A binder for this site on ThiS, an archaeal thiamine biosynthesis protein, faces mixed chemistry: charged side chains lie among hydrophobic ones across strands, loops and a helix. Covering the nonpolar surface also strips water from nearby polar groups, which then need new partners.

Target sequence: MQINVFFDREKKEKTIEVGENSLIRDLLAKMGINPVTVIVSRNDTIIMEDDEINDKDKIKLISVISGG

Starting antibody Fv: VH: EVQLVESGGGLVQPGGSLRLSCAASGFTFSDYEMNWVRQAPGKGLEWVGEIESELNNYTTHYAESVKGRFTISRDDSKNSLYLQMNSLKTEDTAVYYCARLGSIVLKNKNGQPFEAPWGQGTTVTVSS VL: DIVMTQTPLSLSVTPGQPASISCKSSQSVLFFIGVNELNWVLQKPGQSPQRLIYEGTNRDSGVPDRFSGSGSGTDFTLKISRVEAEDVGVYYCMQNYDLPTFGQGTKLEIK

Predicted complex (target, then binder):
Amino acid sequence: MQINVFFDREKKEKTIEVGENSLIRDLLAKMGINPVTVIVSRNDTIIMEDDEINDKDKIKLISVISGG
Amino acid sequence: EVQLVESGGGLVQPGGSLRLSCAASGFTFSDYEMNWVRQAPGKGLEWVGEIESELNNYTTHYAESVKGRFTISRDDSKNSLYLQMNSLKTEDTAVYYCARLGSIVLKNKNGQPFEAPWGQGTTVTVSS
Amino acid sequence: DIVMTQTPLSLSVTPGQPASISCKSSQSVLFFIGVNELNWVLQKPGQSPQRLIYEGTNRDSGVPDRFSGSGSGTDFTLKISRVEAEDVGVYYCMQNYDLPTFGQGTKLEIK
């Protein structure tokens, strides 16, 4: 299955090919992203790292930037 | 069997136009972004452009060398990819391939990667 | 655009000897800290290109384990541990971090 992911920090969209039963935490782990550093939305709804990834999901990873 | 077959190549004069087609089979064509890549005689591979799937609103991107002259389109109902080439130049002489160049892979089931097929190519010659 | 520079541009190798090809990118192709969007592609004589390695290090289906990819960021290497006659052709690195670009190619020949 395929999903589209917008990476806010990179200002990039990527198409990702995803195996069945994949979770948001698997996506974050693949990218080396610490879950506490991002907010994840699916189709404009905030979701959690233990949510399943569905076919054709549009996911946004929004960086939680500390001041500086 | 996953297959991509290009057609529509030929001899054309500078300033002319030509339309290439790529017929896809053996996979769900509408799910994938598609690319055109060309190879001038005796030269290396050069990316020409891409068209995204419906998931990404069929967005197109082009190499600077062809921007404004070439247009990529697709018809998912016909499993077909197209390249409209206008204002052709002698430097556009090449074999043109359609291809899936691949995406980031998260968790490949059974340890196998997704396929990244290339067609056999169609030859475009731009000459007086 | 990200420029991909390959060295050497030509190799002549006795069967059974190792071969090594370098690819350097003008910008990092490492997406976050997890994914290098770097592919190796082989074009055998008279054939269409075929992908060998994706994401810097992963072999595509059916690619022999004598092929290995390594590196990260801007510096990548393709190694063939023991070259065979079927390995002849032109090897390209290609990045898909931004708009795709290819290296110049490295022609591998048997001497």

Numbering runs sequentially along each chain. All structures and effects on binding here are computed predictions, not measurements. Each step changes the template, meaning the best design so far.

## Step 1

Problem: What do heavy-chain p.Leu55Gln in CDR-H2 and light-chain p.Phe31Lys in CDR-L1 do together?

Solution: Predicted affinity is far lower, so the template stays. Heavy-chain Leu55 rests against target Ile3, Asn4, Lys56 and Lys58, while light-chain Phe31 covers a patch including target Phe7, Lys12, Lys14 and Met31. The variant cannot be placed reliably. Lost hydrophobic packing and repulsion between lysines are both plausible causes.

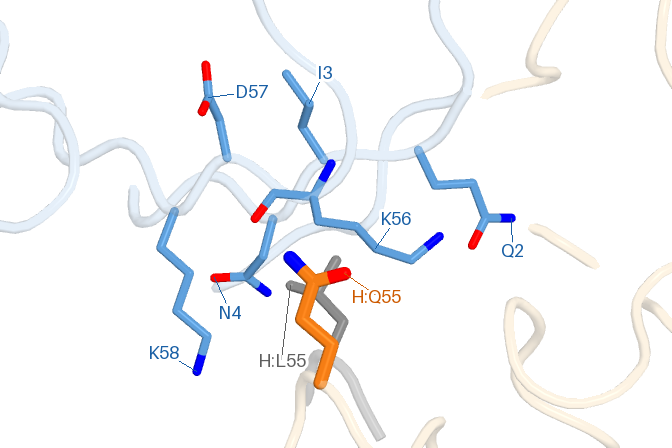
Heavy-chain p.Leu55Gln, overlaid on the template's pose near target Ile3, Asn4, Lys56 and Lys58, with the old side chain gray, the new orange and target residues blue. Throughout, dashed lines are the polar contacts of just the one model drawn; the text goes by what most predictions agree on, which may be fewer bonds.

## Step 2

Problem: How does heavy-chain p.Lys107Gly in CDR-H3 fare?

Solution: It ranks higher and becomes the template. Glycine gives up the lysine's salt bridge to target Asp26 and its hydrogen bonds to the backbone of Gly19 and Asn21. In exchange, heavy-chain Tyr32 and Arg100 reach target Glu17, the latter through a salt bridge, and heavy-chain Leu106 meets target Ser22. Glycine's flexibility may let the loop settle more favorably.

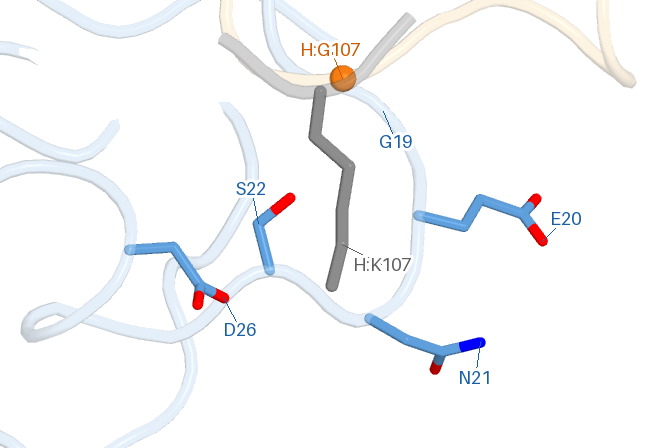
Heavy-chain p.Lys107Gly beside target Gly19, Asn21, Ser22 and Asp26.

## Step 3

Problem: What follows from heavy-chain p.Tyr32Thr in CDR-H1 with p.Val105Pro in CDR-H3?

Solution: Computed binding goes down sharply, and the pair is dropped. In the template, Tyr32 touches target Gln2 and hydrogen-bonds to target Glu17, while the Val105 backbone bonds to target Lys30. No dependable pose emerges for the variant. Threonine may be too short, or proline may distort the loop.

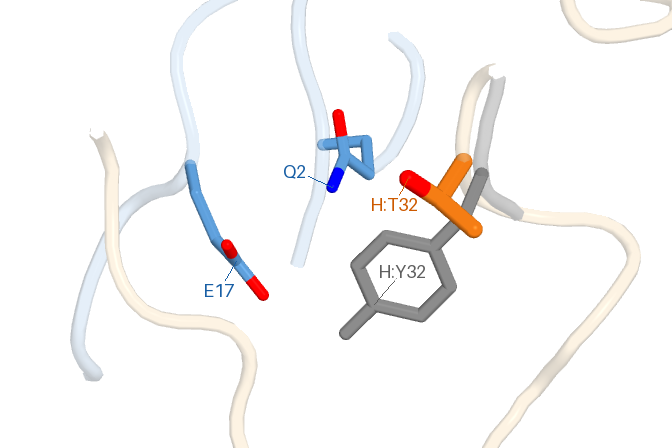
Heavy-chain p.Tyr32Thr, overlaid on the template's pose near target Gln2 and Glu17.

## Step 4

Problem: What happens with heavy-chain p.Asp31Glu in CDR-H1 and light-chain p.Val35Tyr in CDR-L1?

Solution: The modelled interaction gets much weaker, and neither is kept. Heavy-chain Asp31 forms a salt bridge with target Lys56, whereas the longer glutamate meets target Gln2 and approaches the like-charged Asp55. Light-chain Val35 touches target Lys30 and Met31, but tyrosine retains only Lys30. Either change could be responsible.

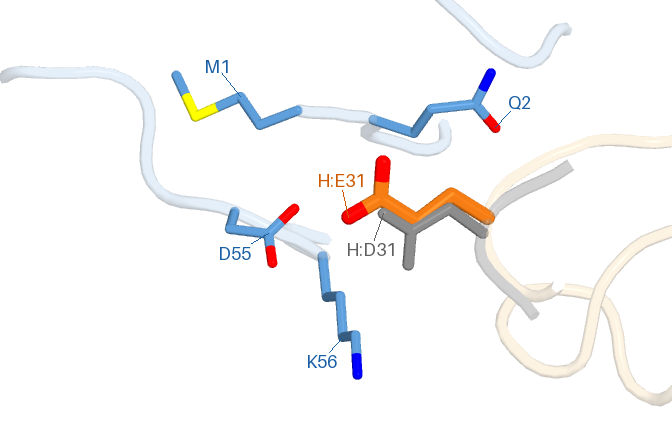
Heavy-chain p.Asp31Glu with target Gln2, Asp55 and Lys56.

## Step 5

Problem: How do heavy-chain p.Phe114Arg in CDR-H3 and light-chain p.Phe32Ile in CDR-L1 affect the design?

Solution: It ranks far lower, leaving the template in place. Heavy-chain Phe114 lies against target Glu17 and Val18, where arginine finds no lasting contact. At light-chain position 32, isoleucine keeps target Phe7 and Glu10 but loses Arg9, Met31 and Ile33. Heavy-chain Tyr32 also disengages, so the cost may be spread across several loops.

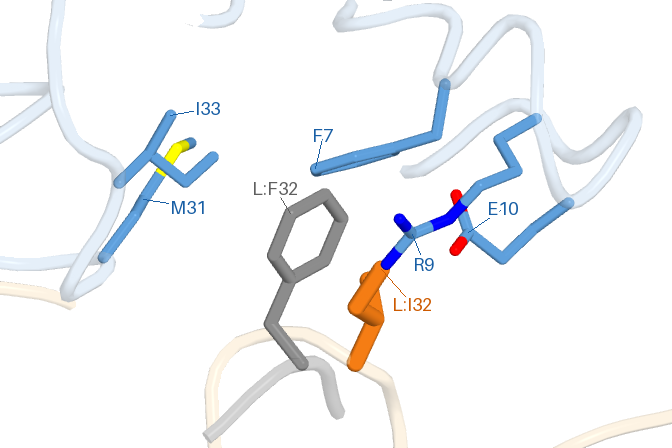
Light-chain p.Phe32Ile with target Phe7, Arg9, Glu10, Met31 and Ile33.

## Step 6

Problem: What does light-chain p.Phe32Ser do alone?

Solution: The variant is predicted to bind much more weakly and is set aside. Serine hydrogen-bonds to target Glu10 but abandons the ring's packing, including that on target Phe7, Met31 and Ile33. Heavy-chain Tyr32 again leaves target Gln2 and Glu17. The new polar contact apparently cannot repay these losses.

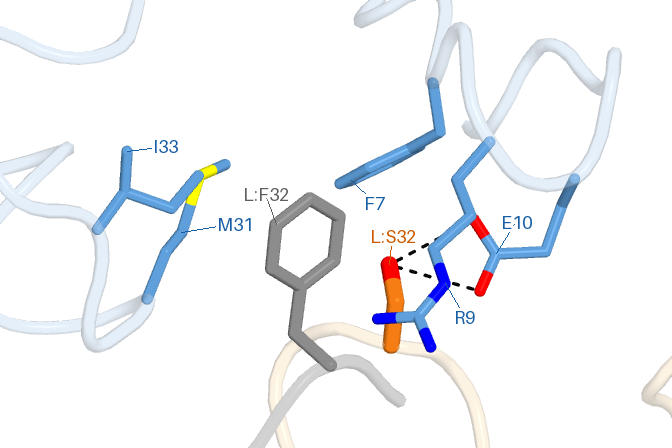
Light-chain p.Phe32Ser near target Phe7, Glu10, Met31 and Ile33.

## Step 7

Problem: What is the effect of heavy-chain p.Phe114Leu?

Solution: Predicted affinity is much lower, so phenylalanine stays. Leucine still touches target Glu17 but no longer Val18. The salt bridge from heavy-chain Arg100 to target Glu17 disappears, as does the contact of heavy-chain Leu106 with target Ser22. Hydrophobicity alone seems insufficient, perhaps because the ring's shape supports the loop.

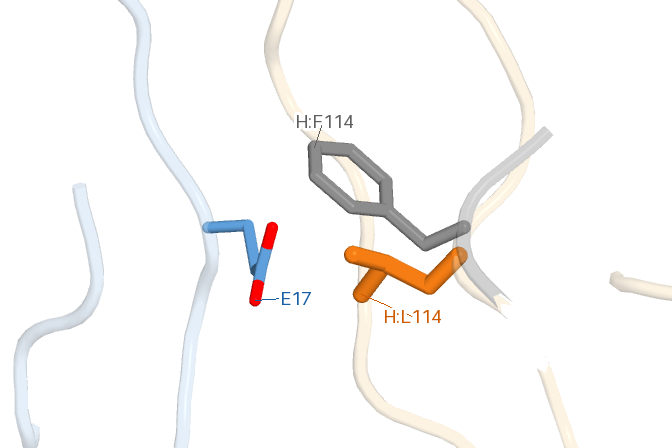
Heavy-chain p.Phe114Leu beside target Glu17, with the template overlaid on the new pose.

## Step 8

Problem: Where does heavy-chain p.Phe114Tyr lead when joined by light-chain p.Glu37Tyr in CDR-L1?

Solution: Computed binding goes down steeply, and both are discarded. Like leucine, heavy-chain Tyr114 keeps target Glu17 without Val18, and heavy-chain Arg100 loses its salt bridge. Light-chain Tyr37 merely rests against target Lys14, where glutamate pairs with its charge. Even an added hydroxyl may disturb position 114, although the changes cannot be separated here.

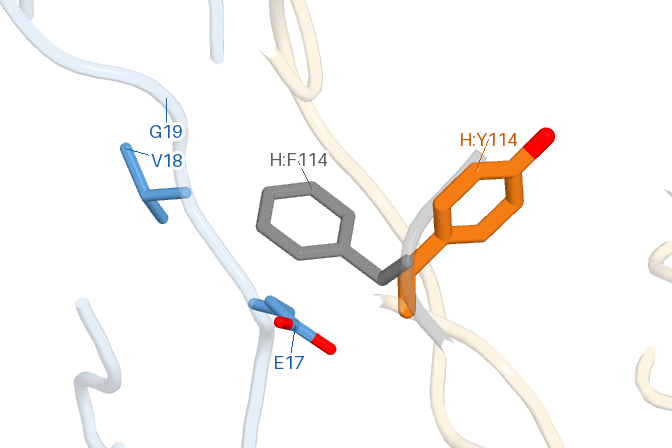
Heavy-chain p.Phe114Tyr with target Glu17, Val18 and Gly19.

## Step 9

Problem: How does heavy-chain p.Val105Asn compare with the template?

Solution: It ranks far lower and is not retained. Valine's backbone hydrogen bond to target Lys30 is lost, and asparagine only grazes target Glu17. Heavy-chain Leu106 and Gly107 gain contacts, but heavy-chain Ile104 leaves target Ile16 and Arg100 loses its salt bridge. This suggests that valine helps set the shape of CDR-H3.

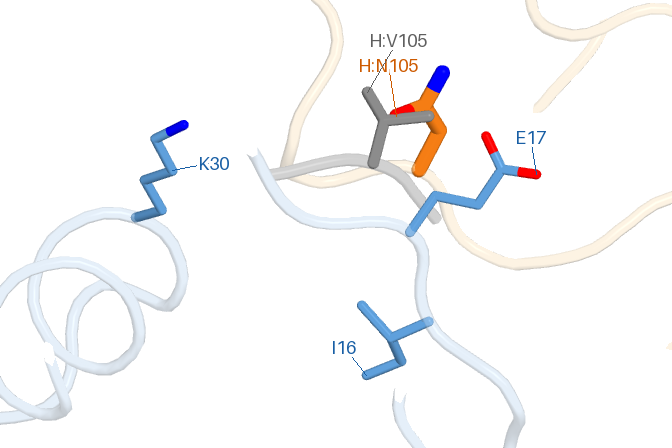
Heavy-chain p.Val105Asn near target Ile16, Glu17 and Lys30.

## Step 10

Problem: What comes of heavy-chain p.Val105Arg plus light-chain p.Glu55Ala in CDR-L2?

Solution: The modelled interaction gets far weaker, and the template stands. Both original residues hold target Lys30, valine by a backbone hydrogen bond and glutamate by a salt bridge. The variant's pose is too uncertain to read, but removing an acid and adding a positive charge near that lysine is plausibly unfavorable.

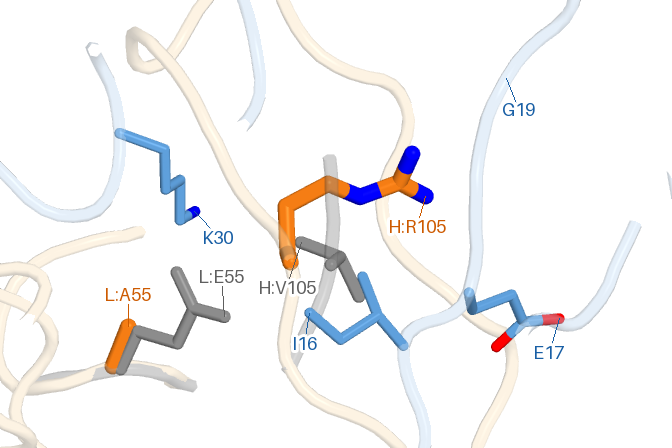
Heavy-chain p.Val105Arg and light-chain p.Glu55Ala, overlaid on the template's pose near target Glu17 and Lys30.

## Step 11

Problem: What does light-chain p.Glu37Leu do?

Solution: Predicted affinity is about the same, and the template keeps glutamate. The salt bridge to target Lys14 gives way to a glancing contact, while light-chain Gly34 gains a backbone hydrogen bond with target Met31. The gain may offset the loss.

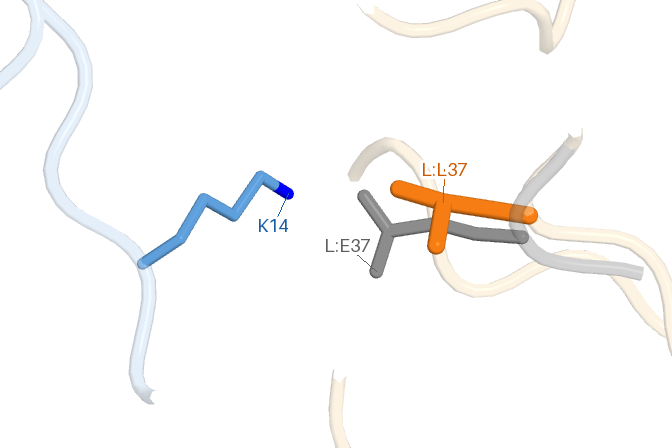
Light-chain p.Glu37Leu beside target Lys14.

## Step 12

Problem: How does light-chain p.Phe32Ile fare alongside light-chain p.Tyr97Phe in CDR-L3?

Solution: Computed binding goes down, so neither carries forward. Phe97 preserves the tyrosine's packing on target Lys12 and backbone hydrogen bond to target Lys14. Isoleucine again loses target Arg9, Met31 and Ile33, and heavy-chain Tyr32 disengages. The contacts point toward the isoleucine, though no step isolates it.

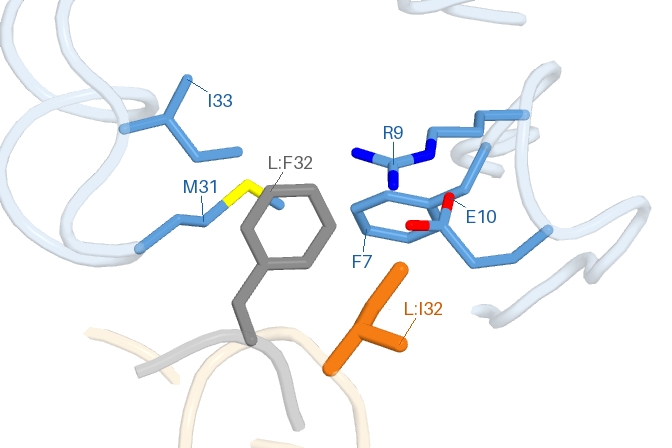
Light-chain p.Phe32Ile among target Phe7, Arg9, Glu10, Met31 and Ile33.

## Step 13

Problem: What results from heavy-chain p.Asn56Ser in CDR-H2?

Solution: The design is predicted to bind far more weakly, so asparagine remains. Both residues hydrogen-bond to target Asn4 and Thr15, so local contacts do not explain the result. The shorter serine may shift the binder, since heavy-chain Tyr32 loses target Gln2 and Glu17.

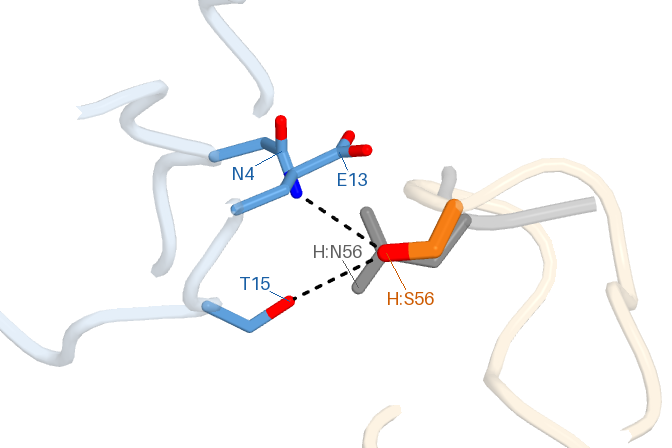
Heavy-chain p.Asn56Ser with target Asn4, Glu13 and Thr15.

## Step 14

Problem: What do light-chain p.Phe32Ala and p.Ile33Pro, neighbors in CDR-L1, do together?

Solution: The modelled interaction gets stronger, and both enter the template. Of the ring's partners, alanine keeps only target Met31. Proline brushes target Lys30 and Met31, replacing isoleucine's contact with target Gly32, and light-chain Tyr97 gains a hydrogen bond to target Lys12. With packing reduced, contacts explain little of the gain. Proline may stiffen the loop in a useful shape, but the credit belongs to the pair.

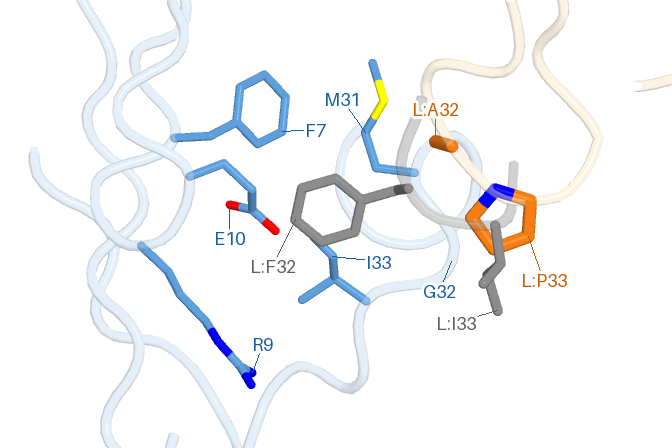
Light-chain p.Phe32Ala and p.Ile33Pro near target Phe7, Met31, Gly32 and Ile33.

## Step 15

Problem: What does light-chain p.Glu37Leu do on this template?

Solution: It ranks lower, and glutamate is retained. Leucine again trades the salt bridge to target Lys14 for a faint touch. This time light-chain Gly34 gains no backbone bond, and light-chain Tyr97 loses its hydrogen bond to target Lys12. The cost of this change seems to depend on the surrounding loop.

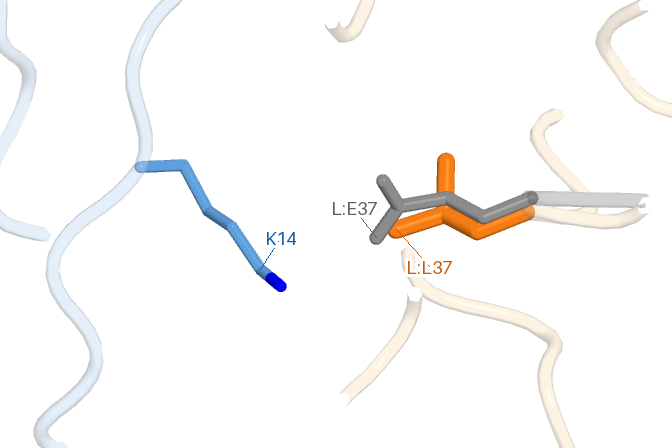
Light-chain p.Glu37Leu next to target Lys14.

## What the predictions favor

The best design carries heavy-chain p.Lys107Gly with light-chain p.Phe32Ala and p.Ile33Pro. It ranks far higher than the start, and its interface is predicted with confidence.

Final sequence: VH: EVQLVESGGGLVQPGGSLRLSCAASGFTFSDYEMNWVRQAPGKGLEWVGEIESELNNYTTHYAESVKGRFTISRDDSKNSLYLQMNSLKTEDTAVYYCARLGSIVLGNKNGQPFEAPWGQGTTVTVSS VL: DIVMTQTPLSLSVTPGQPASISCKSSQSVLFAPGVNELNWVLQKPGQSPQRLIYEGTNRDSGVPDRFSGSGSGTDFTLKISRVEAEDVGVYYCMQNYDLPTFGQGTKLEIK

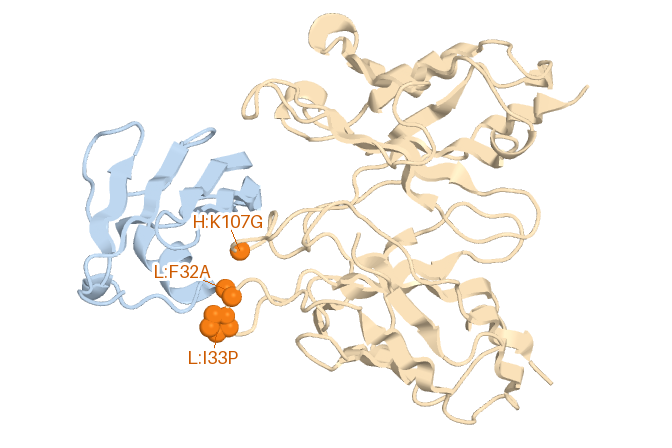
The final complex, with the target pale blue, the binder pale orange and side chains that differ from the start as orange spheres.

In the heavy chain, the predictions favor hydrophobic Ile104 and Leu106, whose backbones pair with target Glu17 and Gly19, and valine between them. Tyr32, Arg100 and Phe114 offer target Glu17 a hydroxyl, a positive charge and a flat ring, while glycine is preferred to lysine at 107. Nonpolar Leu55 and the Asn56 amide engage the strands around target Asn4.

In the light chain, the favored design lays aromatic Phe31 over target Phe7 and Met31, followed by alanine and proline as a pair. Acids meet the lysines: light-chain Glu37 and Glu55 pair with target Lys14 and Lys30, and heavy-chain Asp31 with target Lys56.

The predictions argue against asparagine at heavy-chain 105, leucine at heavy-chain 114, and serine at heavy-chain 56 or light-chain 32. Each disturbs the contacts around target Glu17, and preserving that arrangement appears to matter more than adding contacts elsewhere.